Interviewer: The starting design is an 82-residue minibinder against a fimbrial protein from Microbulbifer.

Target: MKIANFIKIFTLLFVALPFNNALAVGELTCTASADISYSPGLRLFSQQTDISFDVDYSGCTSLTGSTITGGSRSGSFTGSRSCLALPPSGSATIEIYWDNGQTSVVDATTQSTDTAGQTVHLLTGPIISGPFAGLTFSEQLVQASLDLLSCLVAPGVESQTGIGVMEIL

Binder: DEEFFKEMKEYVEKIKKLKREGNYEKYLETIEEIKEVLKKYKEEFEKSGNDPELVPIAERMYSEFSELYEEGKELLEEAKNQ

Predicted structure:
């Protein structure tokens, strides 16, 4: 399955699911766009790097009449990364700042897979406070391909983008 | 030159795929191929004199792929013990 088709198929899958299973297209569905920075940049060998990310949610639609149309999350951490290895799985507390000024907190787990030569990040977990508390957050981001030539020399790959879908079920 | 970087990019894509698939035996074999290719290009750059700046780049890459090989041996041993 190609990445572009994966995004289209993912969207169609959520829309086409049977209504009597509490739709996979749930309380909120948004487009997600990520900008990721690495300092130092990614190289072939693994090294500790400071990772900062900004994820923007846009085009949010709701079956329950929510007026939220967008939001964001951001953060930074240090981890071992390379151009060759998949990011490790883990857990994180995520704060989502909605366009209505409210904040949701999510206890998420993260996993990464390699699909059709691209890294796909999956974040899932319960919303523990704020709007949508008690529901499940689910986000899938496809990372843009790395410039592998930049991996061969200093300073390495210093930034990366991603696009995907976020859902609250 | 252009052919050198194109060939290196193709090799990096290949070892990335092999590592992520857990095919560490082929991963290590491919790293050895890369090292031999780097030796060949270094010799060509030295003989020609046309790209003197690429000699130290090829030398640095060779050293870094040697480090990757050692890391890859650890991955292979861990996979055998699981």
């Amino acid at each position: 399955m190609k990445i572009a088709n994966f995004i289209k198929i993912f969207t169609l899958l959520f829309v086409a699911l049977p209504f009597n299973n509490a739709l996979a297209v749930g309380e909120l569905t948004c487009t997600a766009s990520a900008d990721i920075s690495y300092s130092p940049g990614l190289r072939l060998f693994s090294q500790q790097t400071d990772i900062s990310f900004d994820v923007d949610y846009s085009g949010c639609t709701s079956l329950t009449g929510s007026t939220i149309t967008g939001g964001s999350r951001s953060g930074s951490f240090t981890g071992s990364r390379s151009c060759l290895a998949l990011p490790p799985s883990g857990s994180a507390t995520i704060e989502i700042y909605w366009d209505n000024g409210q904040t949701s907190v999510v206890d998420a787990t993260t996993q990464s897979t390699d699909t059709a030569g691209q890294t796909v990040h999956l974040l899932t977990g319960p919303i523990i406070s704020g709007p949508f508390a008690g529901l499940t957050f689910s986000e899938q981001l496809v990372q843009a391909s790395l410039d592998l030539l930049s991996c061969l020399v200093a300073p390495g790959v210093e930034s990366q983008t991603g696009i995907g879908v976020m859902e609250i079920l | 030159d252009e052919e050198f970087f194109k060939e290196m990019k193709e090799y990096v894509e290949k070892i990335k795929k092999l590592k992520r698939e857990g095919n560490y035996e082929k991963y290590l074999e491919t790293i050895e191929e890369i090292k031999e290719v780097l030796k060949k290009y270094k010799e060509e750059f030295e003989k020609s004199g046309n790209d003197p700046e690429l000699v130290p780049i090829a030398e640095r890459m060779y050293s870094e792929f040697s480090e990757l090989y050692e890391e890859g041996k650890e991955l292979l041993e861990e996979a055998k013990n699981q």

How does it sit?

Designer: All structures and binding effects here are predicted, not measured. The binder's first and third helices cover a hydrophobic patch formed by target L44, L84, L148, L149 and L152. Binder R20 and E64 form salt bridges with target D114 and R43, respectively.

Interviewer: With K9Q, R60E and E64S, is the complex more or less stable?

Designer: More stable, as predicted, making this the best design so far. On helix 3, previously unengaged position 60 now pairs with target R43, touches V153 and hydrogen-bonds to the A154 backbone. Binder S64 trades a salt bridge and contact with target F45 for hydrogen bonds to R43 and the L152 backbone. Position 9 stays against target L149. No change can be credited alone.

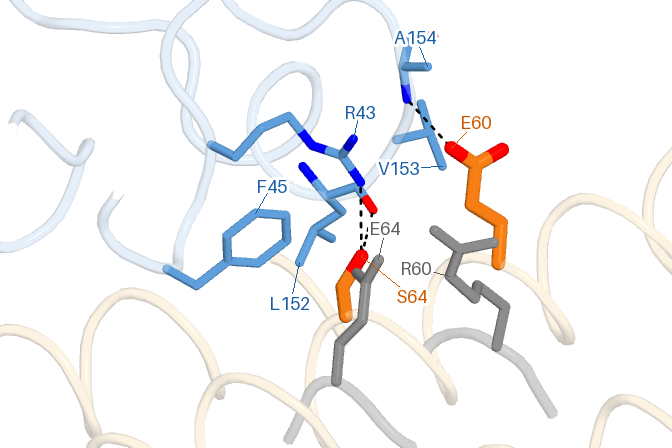
E64S and R60E near target R43, L152 and A154, with old side chains gray, new ones orange and target residues blue. Each close-up shows one of several predicted models, with close polar atoms joined by dashes; the text goes by what most predictions agree on, which may be fewer bonds.

Interviewer: Is adding M61V, E67W and E71Y favourable or unfavourable?

Designer: Strongly unfavourable in the prediction. These helix 3 positions previously met target L152, F45 and S46, respectively. The mutant cannot be placed reliably, so its contacts are unknown.

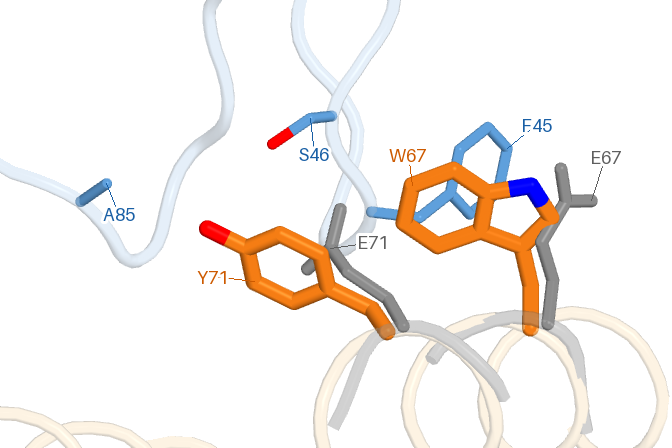
E67W and E71Y laid onto the earlier pose, near target F45 and S46.

Interviewer: Is the target bound less tightly after K19Y?

Designer: No, tighter binding is predicted, and the change stays. On helix 1, lysine touches target L84, while tyrosine reaches A85 too, probably offering a broader packing surface. Binder Y27 also gains target L84, and binder K16 gains target L148.

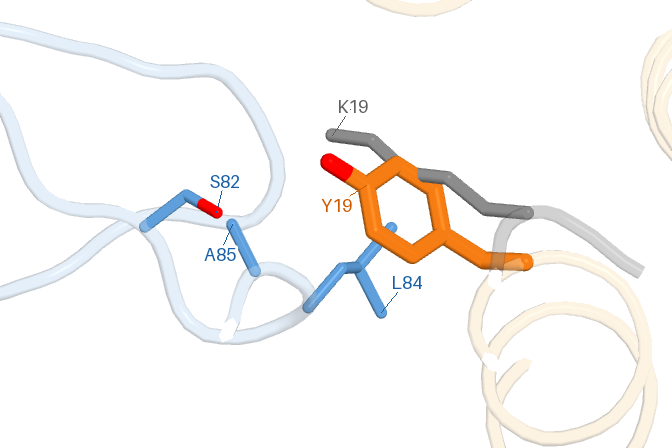
K19Y beside target L84 and A85.

Interviewer: Is binding worse or better with R20W, M61L and E67L?

Designer: Far worse, as modelled. Binder W20 still touches target L86 and D114 but loses arginine's salt bridge to D114 and hydrogen bond to the L84 backbone. The new leucines retain target L152 and F45, so the polar losses are plausible culprits.

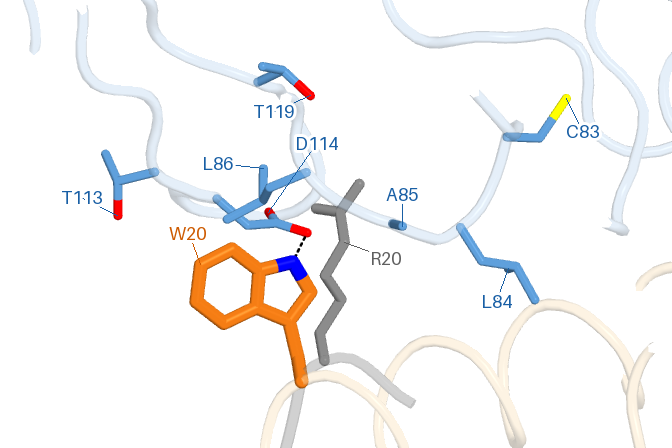
R20W among target L84, L86 and D114.

Interviewer: Good or bad for binding: S64P?

Designer: Neither, by prediction, so serine stays. Proline gives up hydrogen bonds to target R43 and L152, and binder E60 loses its salt bridge. Proline's new contact with target F45 may compensate.

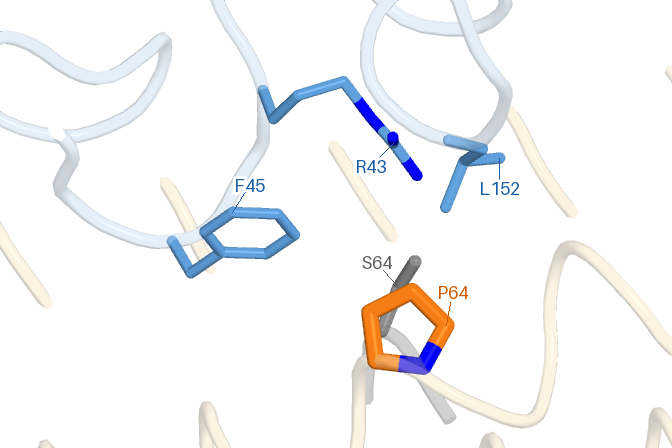
S64P near target R43, F45 and L152.

Interviewer: Would Q9A, Y19E and S64Y make the complex more or less stable?

Designer: Much less stable, computationally. The replaced residues met target L149, L84, A85, R43 and L152. With no trustworthy placement for this mutant, the cause remains open.

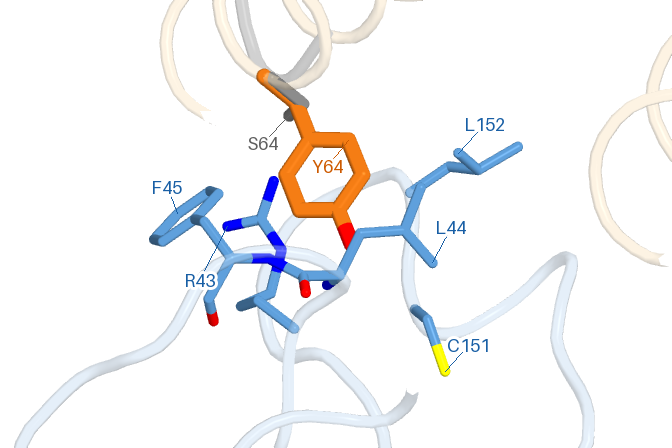
S64Y laid onto the earlier pose, near target R43, F45 and L152.

Interviewer: Is L68W favourable or unfavourable?

Designer: Predicted to be very unfavourable. Leucine on helix 3 nestles against target L44, F45 and L84. Tryptophan exchanges F45 for L152, and binder E71 loses its hydrogen bonds to target S46. The large ring probably crowds this spot.

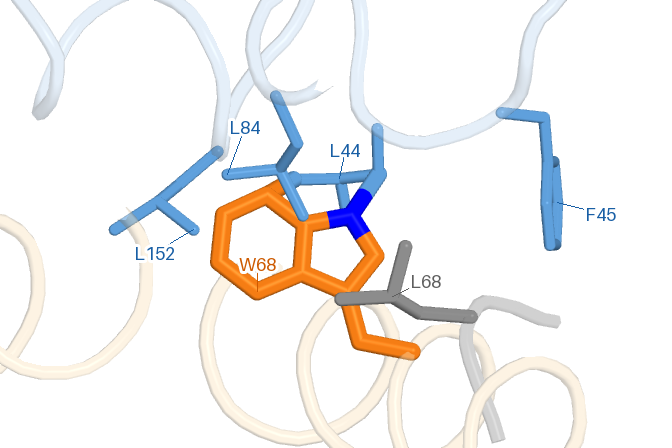
L68W among target L44, F45, L84 and L152.

Interviewer: Do Q9R, K40E and E60A loosen binding?

Designer: Yes, looser binding is expected. Binder A60 loses glutamate's bonds to target R43 and A154, which may account for it. Position 9 keeps target L149, and position 40, on helix 2, has no lasting contact either way.

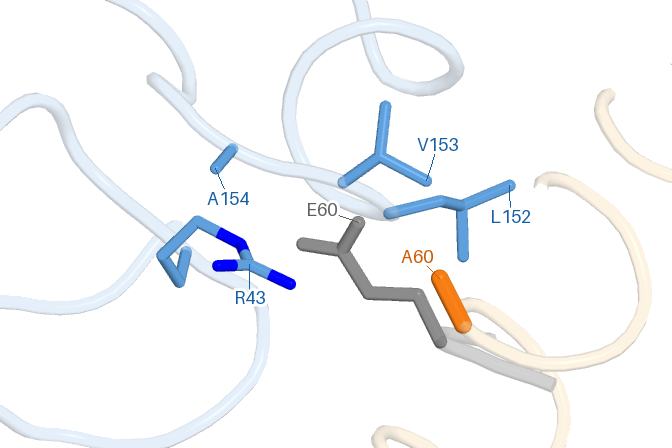
E60A near target R43, V153 and A154.

Interviewer: Is binding worse or better with E13L?

Designer: About unchanged in the prediction, so glutamate stays. Either side chain lies against target L148 from helix 1, while the mutant loses binder K16's contact there. Extra hydrophobicity apparently buys little.

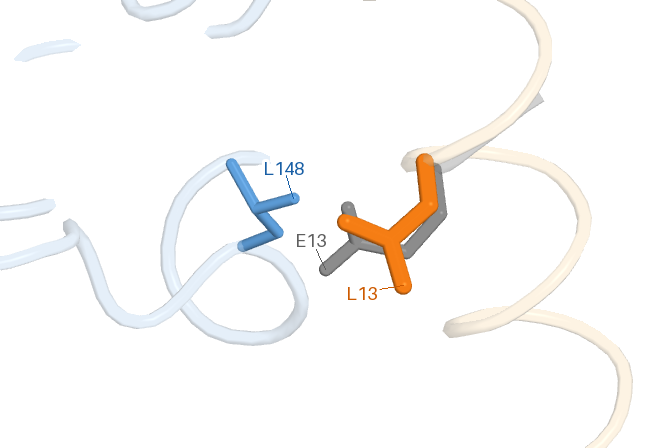
E13L beside target L148.

Interviewer: Good or bad: M8R, I57L and M61I?

Designer: Very bad for predicted binding. Binder L57 and I61 add packing against target V153, and position 8 still only grazes target L149 and L152. The contacts don't explain the drop, though charge near those leucines could be costly.

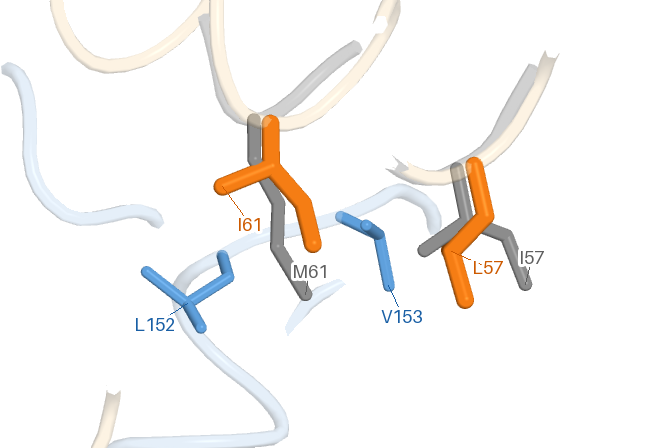
M61I and I57L beside target L152 and V153.

Interviewer: With M61W, E67L and E71F, is the complex more or less stable?

Designer: Less stable, as modelled. Binder W61 adds target L149, but position 67 leaves target F45, and position 71 trades hydrogen bonds to target S46 for packing on F45. Binder E60 and S64 also lose their bonds to target R43. The new packing seemingly cannot repay those losses.

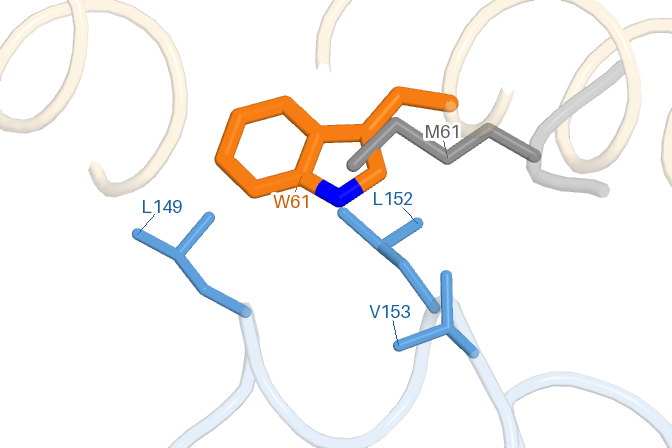
M61W near target L149, L152 and V153.

Interviewer: Is Q9E favourable or unfavourable?

Designer: Neither; the prediction looks neutral, and glutamine stays. Both rest against target L149, as the original lysine does, suggesting that the side chain's carbon stem matters more than its tip.

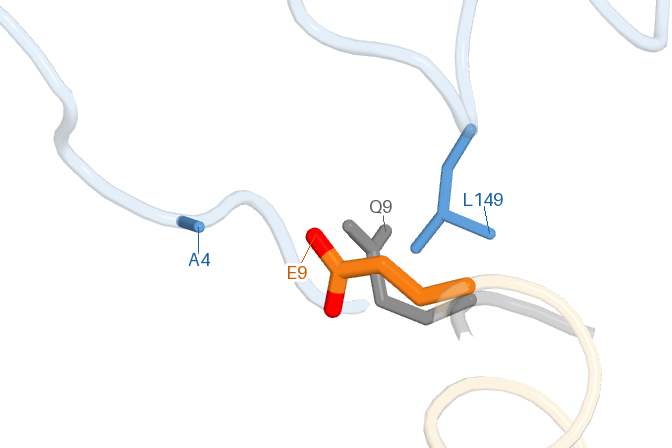
Q9E near target A4 and L149.

Interviewer: Is the target held less tightly after V12M, Y19L and S64E?

Designer: Yes, by prediction. On helix 1, M12 adds target L44 and L149, while L19 keeps tyrosine's partners. Binder E64 regains the salt bridge to target R43. However, hydrogen bonds to the target backbone at L152 and A154 disappear, as does binder Y27's packing, perhaps outweighing the gains.

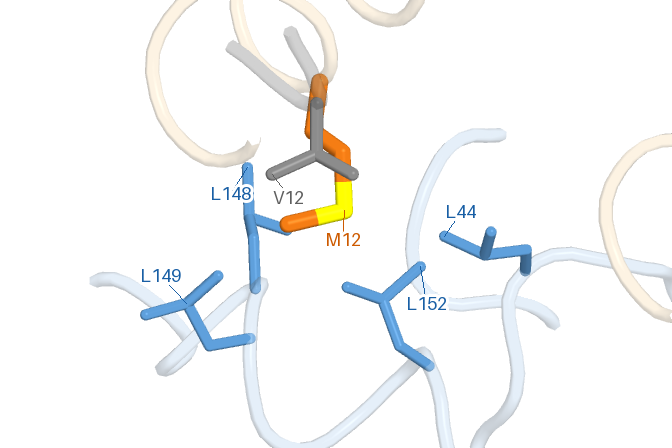
V12M among target L44, L148, L149 and L152.

Interviewer: Worse or better with F5L, I15T and E71L?

Designer: Predicted binding is far worse. Binder L5 meets target L149 more fully, but position 15 loses its light touch on target L44, and leucine at 71 drops the hydrogen bonds to target S46. Binder K16, Y27 and L68 also lose contacts, so the damage may be spread out.

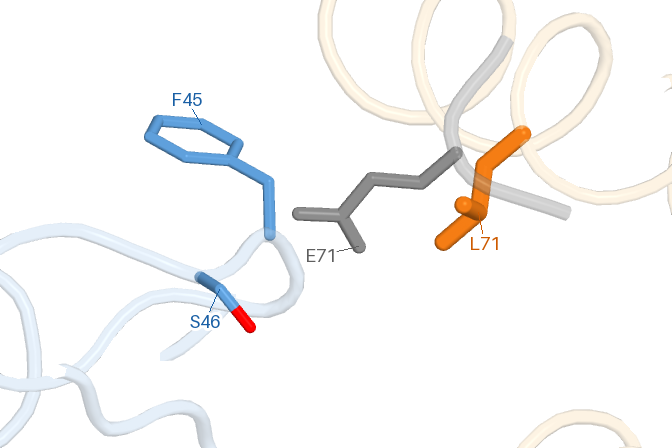
E71L near target F45 and S46.

Interviewer: Good or bad: F65M, E67M and L68A?

Designer: Good for predicted binding, and this becomes the best design so far. Binder M65 keeps target L44 and L152, and binder M67 keeps target F45. Alanine at 68 retains only target L44, while binder I15, R20 and S64 gain contacts. Less bulk and more flexibility may let helix 3 settle better, though the changes aren't separated.

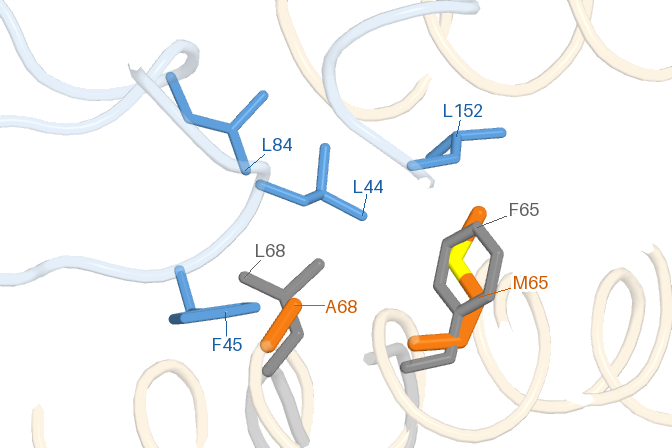
L68A and F65M among target L44, F45, L84 and L152.

Interviewer: Would Y19R, R20I and E71S make that complex more or less stable?

Designer: Less stable, as computed. Binder R19 keeps target L84 and A85, but isoleucine at 20 merely touches target D114, without arginine's salt bridge and hydrogen bonds. Serine at 71 no longer reaches target S46. Those polar losses are the likely cost.

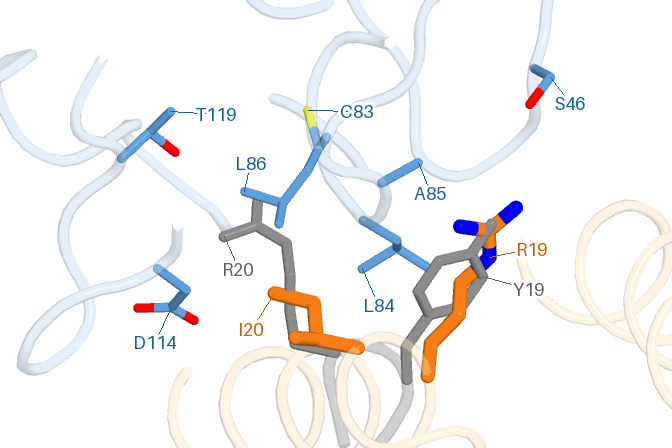
R20I and Y19R near target L84, A85, D114 and T119.

Interviewer: Are F5Y, E13I and M61W favourable or unfavourable?

Designer: Neutral in the prediction, so they aren't kept. Positions 5 and 13 retain target L149 and L148. Binder W61 adds target L149, possibly offsetting the loss of binder E60's salt bridge and some packing by binder K16 and M65.

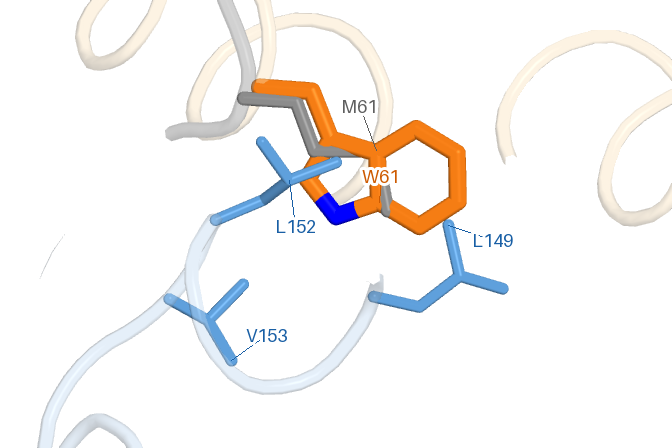
M61W beside target L149, L152 and V153.

Interviewer: Which design is best overall?

Designer: The one carrying K9Q, K19Y, R60E, E64S, F65M, E67M and L68A. Its predicted binding is far better than the start's, with a confidently modelled interface.

Sequence: DEEFFKEMQEYVEKIKKLYREGNYEKYLETIEEIKEVLKKYKEEFEKSGNDPELVPIAEEMYSSMSMAYEEGKELLEEAKNQ

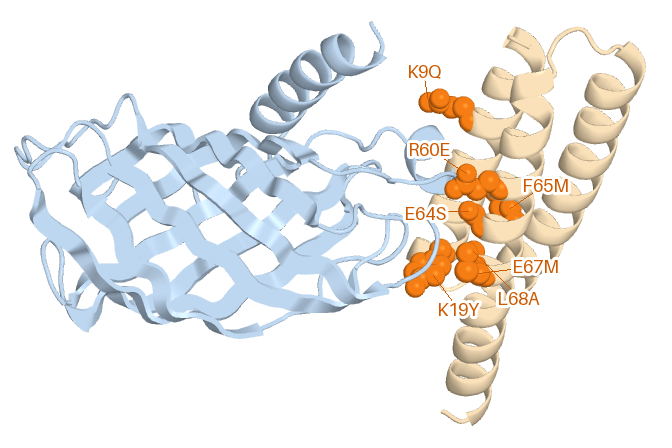
The final complex, with the target pale blue, the binder pale orange and side chains that differ from the start as orange spheres.

Interviewer: What does this target want from a binder?

Designer: The predictions favour nonpolar cover for its leucine patch, supplied here by binder V12, I15, M61 and M65, with M67 on target F45. Tyrosine at 19, over target L84 and A85, is the one gain shown in isolation. Position 68 accommodates alanine alongside the methionines, but tryptophan there is best avoided.

Around that patch, they favour polar partners: arginine at 20 for target D114, glutamate at 71 for target S46, and glutamate at 60 with serine at 64 for target R43 and nearby backbone, although proline at 64 is tolerated. Every mutant replacing binder R20, E60 or E71 fares worse, always in company with other changes, so keeping them is a reasonable inference. Binder positions 9 and 13 are more forgiving. Avoid giving up the polar contacts at 20 and 71 simply to add hydrophobic surface.